# Editing a minibinder against 5-formyltetrahydrofolate cyclo-ligase

The target was 5-formyltetrahydrofolate cyclo-ligase from Eubacteriales.

Target sequence: METKRDIRKQMLCARDRLTDREWETYSDRITEQVVSHPLFVQAKEIWCYVSMGKEVCTEQILVSAWRAGKRTAVPKVTGKREMKFYYIESLNDLETGAFGILEPKEEKKGADCCLEKSDLLMLVPGVSFDPAGRRIGYGGGFYDTYLQKMEGCHTFGLAFEVQMADQIPAEAHDIRMEYVMTEKRCWKC

Starting binder sequence: GAKYFNYTLEESLEIIRDFLGEELFKELVKEHKAYVGEDEDEQSFAEYAANNIANLIEAAKENKDKEAAKATLKQIKKFIKFLKEYQ

This is the structural model for those sequences.
Amino acid sequence: METKRDIRKQMLCARDRLTDREWETYSDRITEQVVSHPLFVQAKEIWCYVSMGKEVCTEQILVSAWRAGKRTAVPKVTGKREMKFYYIESLNDLETGAFGILEPKEEKKGADCCLEKSDLLMLVPGVSFDPAGRRIGYGGGFYDTYLQKMEGCHTFGLAFEVQMADQIPAEAHDIRMEYVMTEKRCWKC
Amino acid sequence: GAKYFNYTLEESLEIIRDFLGEELFKELVKEHKAYVGEDEDEQSFAEYAANNIANLIEAAKENKDKEAAKATLKQIKKFIKFLKEYQ
Repeated sequence: METKRDIRKQMLCARDRLTDREWETYSDRITEQVVSHPLFVQAKEIWCYVSMGKEVCTEQILVSAWRAGKRTAVPKVTGKREMKFYYIESLNDLETGAFGILEPKEEKKGADCCLEKSDLLMLVPGVSFDPAGRRIGYGGGFYDTYLQKMEGCHTFGLAFEVQMADQIPAEAHDIRMEYVMTEKRCWKC
Repeated sequence: GAKYFNYTLEESLEIIRDFLGEELFKELVKEHKAYVGEDEDEQSFAEYAANNIANLIEAAKENKDKEAAKATLKQIKKFIKFLKEYQ
């Protein structure tokens, strides 16, 4: 039986073998699927990670959200397994923060938790997903903890096809993605 | 394309050690070990964080960008302080 650690190592290896051209091309296809999806079109706010390395690139998703007049928020690590989202208006609102991850600059406004969650779309990174919407992250527990308080929020898990597993080990309190998107397809979970 | 390398943990630690010098490196490793303990998921995250930091250092070196190197050092010092206060 594969453990989460085994799956994590395997999927990072597979993702990291993508060439720069593949990474760029596949990210563009995922962007097209995201920005054309009805939940993206209807959302007033897009809460999105800032991509790093060979993660699915989110820059053009953020640009598309701004062009469509949507507010965007990005995460900042605020403690062990703890993060908060802050509004940004451009990539210039970011700085290098905890764990070498880009985060919003100190002066940025915290995102309003009173927003109707049906108006909110969260784009969620992962090392691996399965077709049922299960997720393995990098091991920090940030999204695992955060999503438990975000009932009603729409979620897209973003990954490349090579990061898809047949079945990820589930724990009782794991939150599934509503959709998982790769460059090849979209799973409604 | 994006210049992001997937260093092993050993490679990442060597890059960070060379950049920080021995004293700050020992402090970082000590505080980070106290933070993550022996949890497999937190150890995986520590490896990921080390790789991210190593990439910031190498990018600053490759571009001969002294301001990026100074910013990276400042962020690593903030990270050490964060780890101490979180405990």

All structures and outcomes here were computed, and none was measured.

## 1. N6L and I16L

Binder loop residue N6 hydrogen-bonded to target D16, while I16, in helix 1, had no stable target contact. According to the structural model, N6L with I16L greatly decreased binding, so the starting design was kept. The variant could not be placed reliably on the target, leaving no contacts to explain the loss.

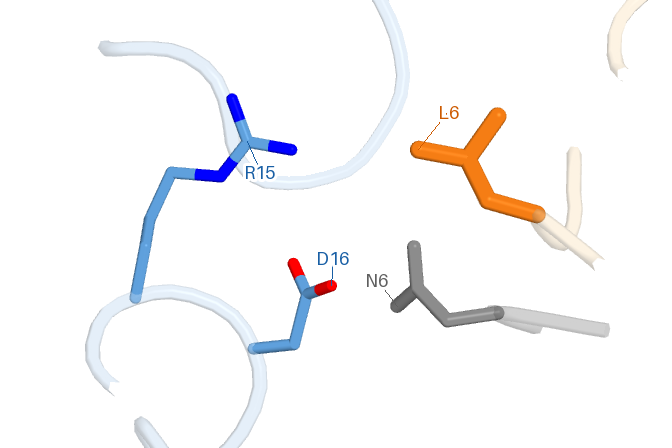
N6L overlaid on the earlier pose, with the old side chain in gray, the new one in orange, and target R15 and D16 in blue. In every panel, a dashed line is a polar contact in that particular model; the description keeps to bonds found in a majority of the models.

## 2. G1R and S44D

The binder's terminal G1 made no lasting contact, and S44, in helix 3, hydrogen-bonded to target R8. According to the prediction, G1R with S44D made the binder better at holding the target, and both were carried forward. R1 lay against target W23 and hydrogen-bonded to the backbone of target G53. D44 formed salt bridges with target R5 and R8. An acid plausibly suited these arginines, although this variant alone could not apportion the credit.

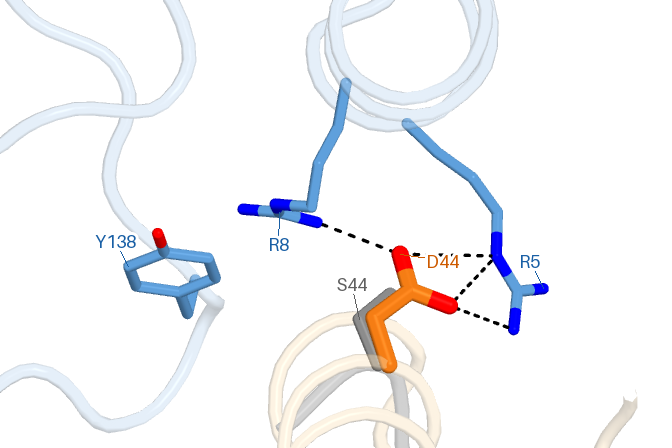
S44D with target R5, R8 and Y138.

## 3. E42D

E42D shortened a helix 3 acid that formed a salt bridge with target R81. Predicted binding held about level, and the edit was not kept. D42 preserved the bridge, while binder D39 lost its own to the same arginine. Charge seemed to matter more than reach here.

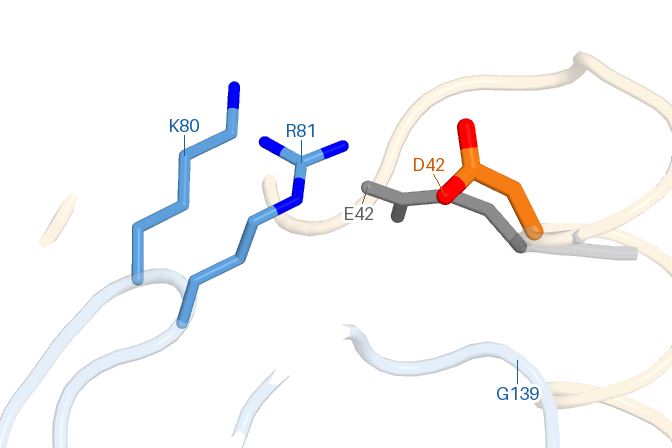
E42D with target K80, R81 and G139.

## 4. D44N

D44N put a neutral amide in place of the binder acid that paired with target R5 and R8. In silico, affinity declined sharply relative to the best design so far, so D44 stayed. N44 still touched target R8 but formed no salt bridges. Because the two side chains are nearly the same size, the loss pointed to the negative charge.

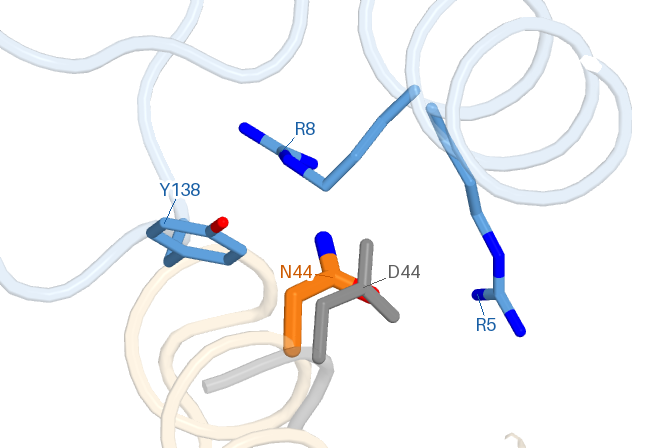
D44N with target R5, R8 and Y138.

## 5. F45V and L56K

In binder helix 3, F45 nestled among target F99, Y138, G139, G140 and F142, with a backbone hydrogen bond to Y138. Binder L56 touched target T96 and G100. After F45V and L56K, the binder was predicted to hold on far more loosely than the best design so far, and both edits were dropped.

The binder shifted, with V45 reaching only target G139 and K56 just grazing target G100. Valine was probably too small to replace the ring, though the lysine may also have contributed.

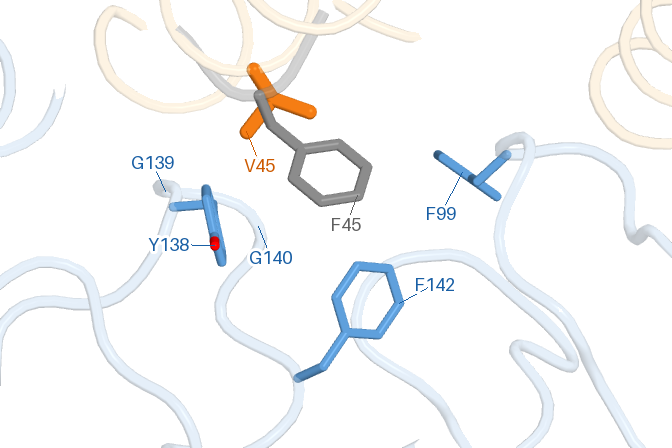
F45V with target F99, Y138, G139, G140 and F142.

## 6. Y48R

Y48R replaced a helix 3 tyrosine that rested against target Y138. The variant was expected to bind less avidly than the best design so far and was set aside. R48 still touched target Y138 but brought a positive charge near target R15, making repulsion a likely cause.

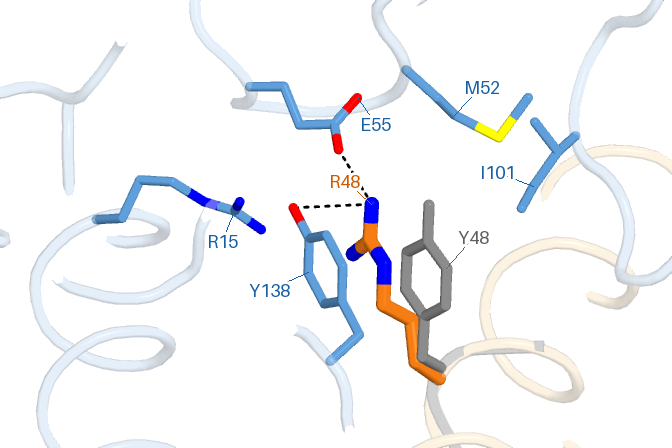
Y48R with target R15, M52, E55, I101 and Y138.

## 7. N6L and Y86N

Both binder positions lay in loops, N6 against target D16 and Y86 against target G79. In the structural model, N6L with Y86N increased binding, and both were carried forward. L6 stayed against target D16, while N86 only brushed target G79 and K80. These contacts did not explain the gain. The result did suggest that the loss in variant 1 involved I16L.

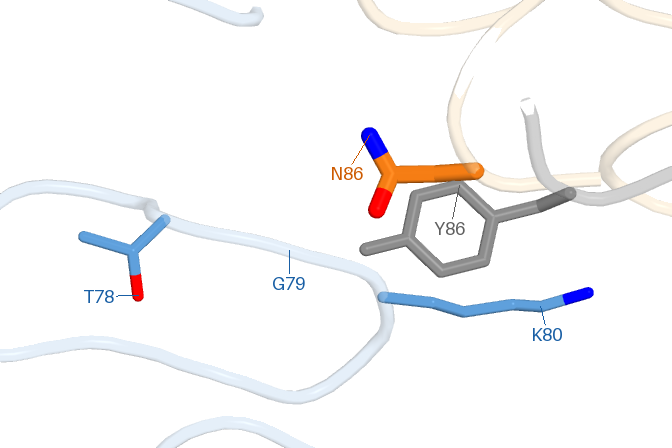
Y86N with target T78, G79 and K80.

## 8. Q43N and N52H

In binder helix 3, Q43 hydrogen-bonded to target R5. Binder N52 touched target M52 and G100 and hydrogen-bonded to the backbone of target F99. According to the prediction, Q43N with N52H made the binder much worse at holding the target, and neither was kept.

N43 had no lasting contact. H52 retained the backbone bond and met target M52, F99 and I101, but the binder moved and its Y35 lost a hydrogen bond to target K80. The shorter amide, the bulkier ring or both could have been responsible.

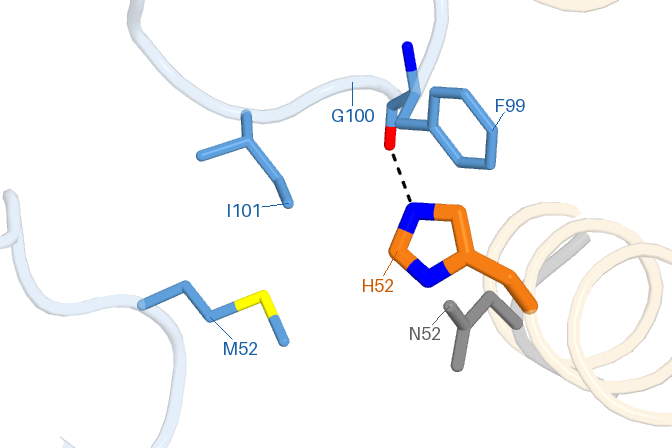
N52H with target M52, F99, G100 and I101, the old binder overlaid on the new pose.

## 9. Y48F and F79I

Binder Y48 touched target I101 and Y138, and F79, in helix 4, touched target F99. With Y48F and F79I, predicted binding worsened greatly, and both were discarded. F48 met target F99, Y138, G139, G140 and F142, the patch where binder F45 had sat in the starting design. I79 still reached target F99, but binder E40 and D41 lost contacts with target R5 and K4, respectively. Removing the hydroxyl may have let the ring relocate, though neither edit was isolated.

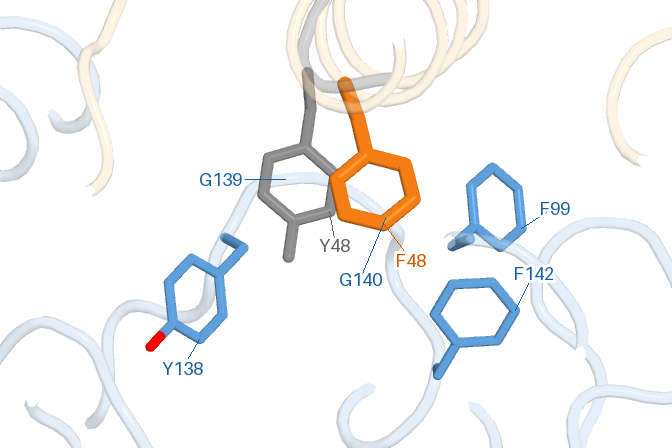
Y48F with target F99, Y138, G139, G140 and F142, the old binder overlaid on the new pose.

## 10. R1F and Y48L

Binder R1 lay against target W23, and binder Y48 against target I101 and Y138. With R1F and Y48L, computed affinity fell far below that of the best design so far, which was retained. F1 only skimmed target M52 and G53, while L48 touched target L12 and Y138 but not I101. All the replacements for Y48 had fared poorly, suggesting a preference for tyrosine, although only Y48R was tested alone.

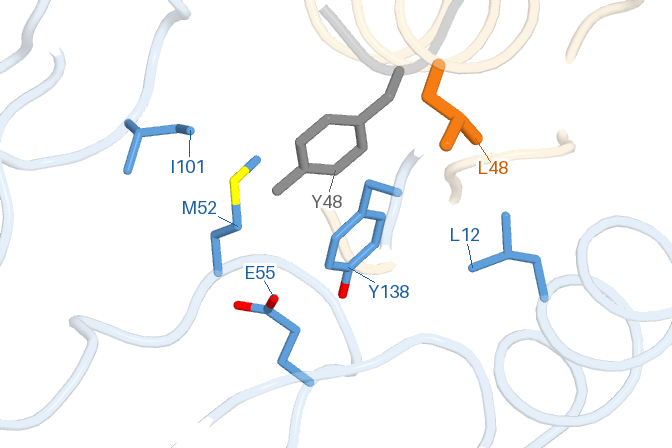
Y48L with target L12, M52, E55, I101 and Y138.

## 11. F79L

F79L removed the helix 4 ring that leaned on target F99. After this edit, the modelled binder held on much more loosely than the best design so far, so F79 stayed. L79 touched target A98 and F99, but the pose changed, and binder Y4, L6 and Y35 lost contacts. Together with variant 9, this suggested that an aromatic ring here seated the binder in a way that branched aliphatic side chains could not.

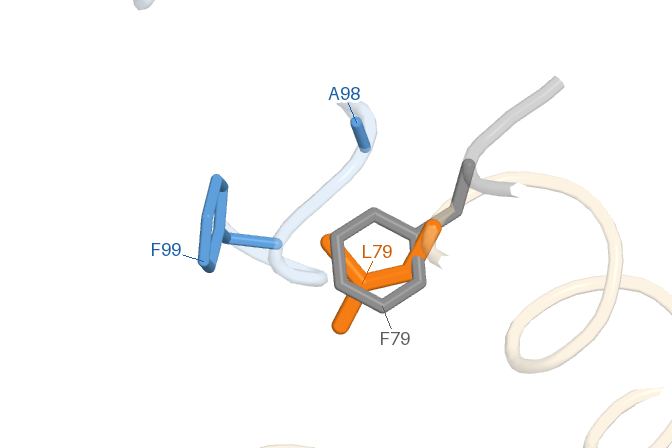
F79L with target A98 and F99.

## 12. R1G

R1G removed the binder's first side chain, which touched target W23. The variant was expected to bind about as well as the best design so far, and R1 was retained. G1 made no stable contact, so the tryptophan contact appeared dispensable. By inference, S44D had supplied most of the gain in variant 2.

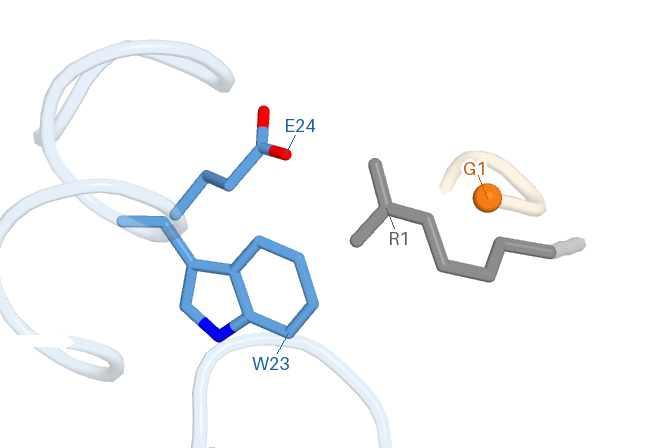
R1G with target W23 and E24.

## 13. A46M

Binder A46, in helix 3, had no persistent target contact. According to the structural model, A46M increased binding, and it was carried forward. M46 reached target F99, while binder L6 gained contact with target C13 and binder Q75 with target G97. The long, flexible side chain probably helped bury more of the F99 ring.

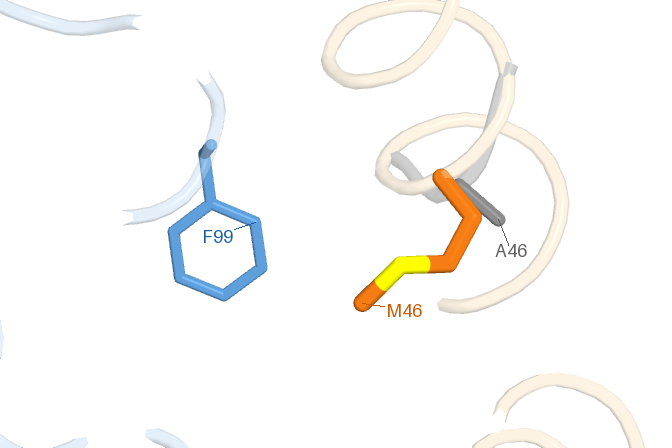
A46M with target F99.

## 14. N52D and L56F

Binder N52 touched target M52 and G100 and hydrogen-bonded to the target's F99 backbone, while binder L56 touched target G100. N52D with L56F was predicted to make the binder worse at holding the target, and neither was kept. D52 contacted only target M52, and F56 lay against target M52 and G100. Aspartate lacks asparagine's hydrogen-bond donor, which could explain the missing backbone bond, but the added bulk of F56 may also have mattered.

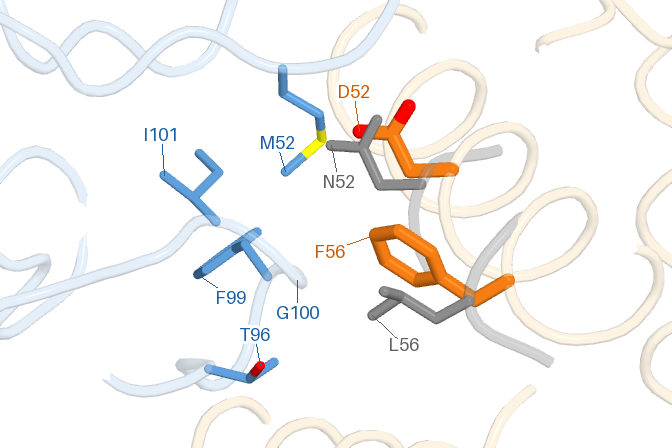
N52D and L56F with target M52, T96, F99, G100 and I101.

## 15. E42D and Q75T

Binder E42 formed a salt bridge with target R81. Q75, in helix 4, touched target T96 and G97 and hydrogen-bonded to the T96 backbone. With E42D and Q75T, predicted binding improved, and both were kept.

D42 paired with target K80 and R81, and T75 still touched target T96. Binder K78 gave up a salt bridge to target E106, took over the backbone bond and met target A98. E42D alone had changed little in an earlier design, so the gain may have come from Q75T or from the combination.

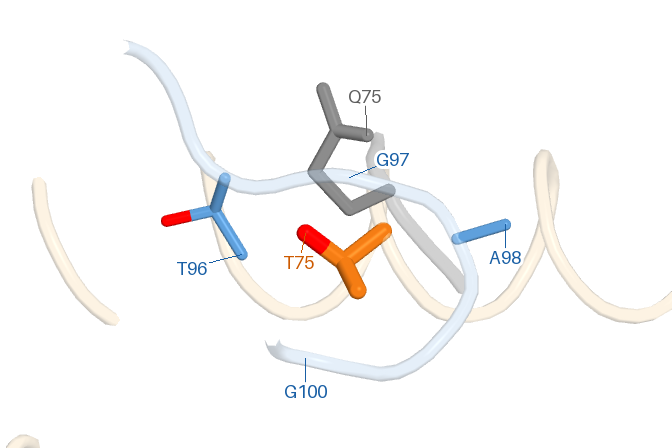
Q75T with target T96, G97, A98 and G100.

## The resulting design

Variant 15 was the best overall, carrying G1R, N6L, E42D, S44D, A46M, Q75T and Y86N. It was predicted to bind far better than the start, with a confidently modelled interface.

Final binder sequence: RAKYFLYTLEESLEIIRDFLGEELFKELVKEHKAYVGEDEDDQDFMEYAANNIANLIEAAKENKDKEAAKATLKTIKKFIKFLKENQ

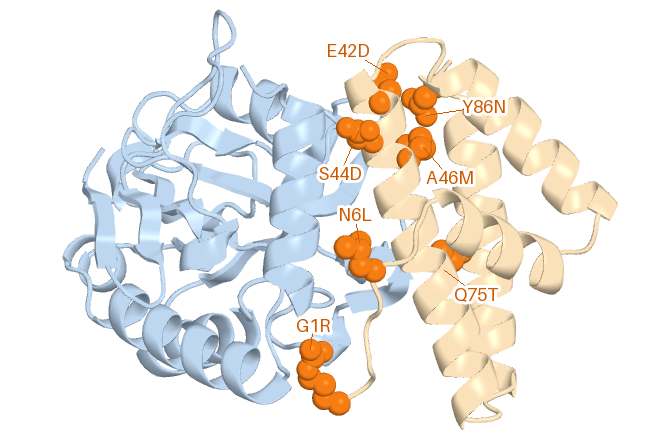
The final complex, with the target in pale blue, the binder in pale orange, and side chains that differ from the start as orange spheres.

## What this target wants from a binder

The predictions favored acids at the start of binder helix 3, facing target K4, R5, R8, K80 and R81. The clearest need was a negative charge at position 44, while position 42 accepted either acid.

They also favored nonpolar side chains around target F99, especially the binder's aromatic F79 and flexible M46, along with tyrosine at position 48 beside target I101 and Y138. Paired edits gave less direct support for a large ring at binder position 45, a compact hydrogen-bond donor at 52 and threonine at 75. The arginine at position 1 mattered little.

The predictions argued against neutralizing binder D44, placing a positive charge near target R15, or trading the binder's central aromatic rings for smaller aliphatic side chains.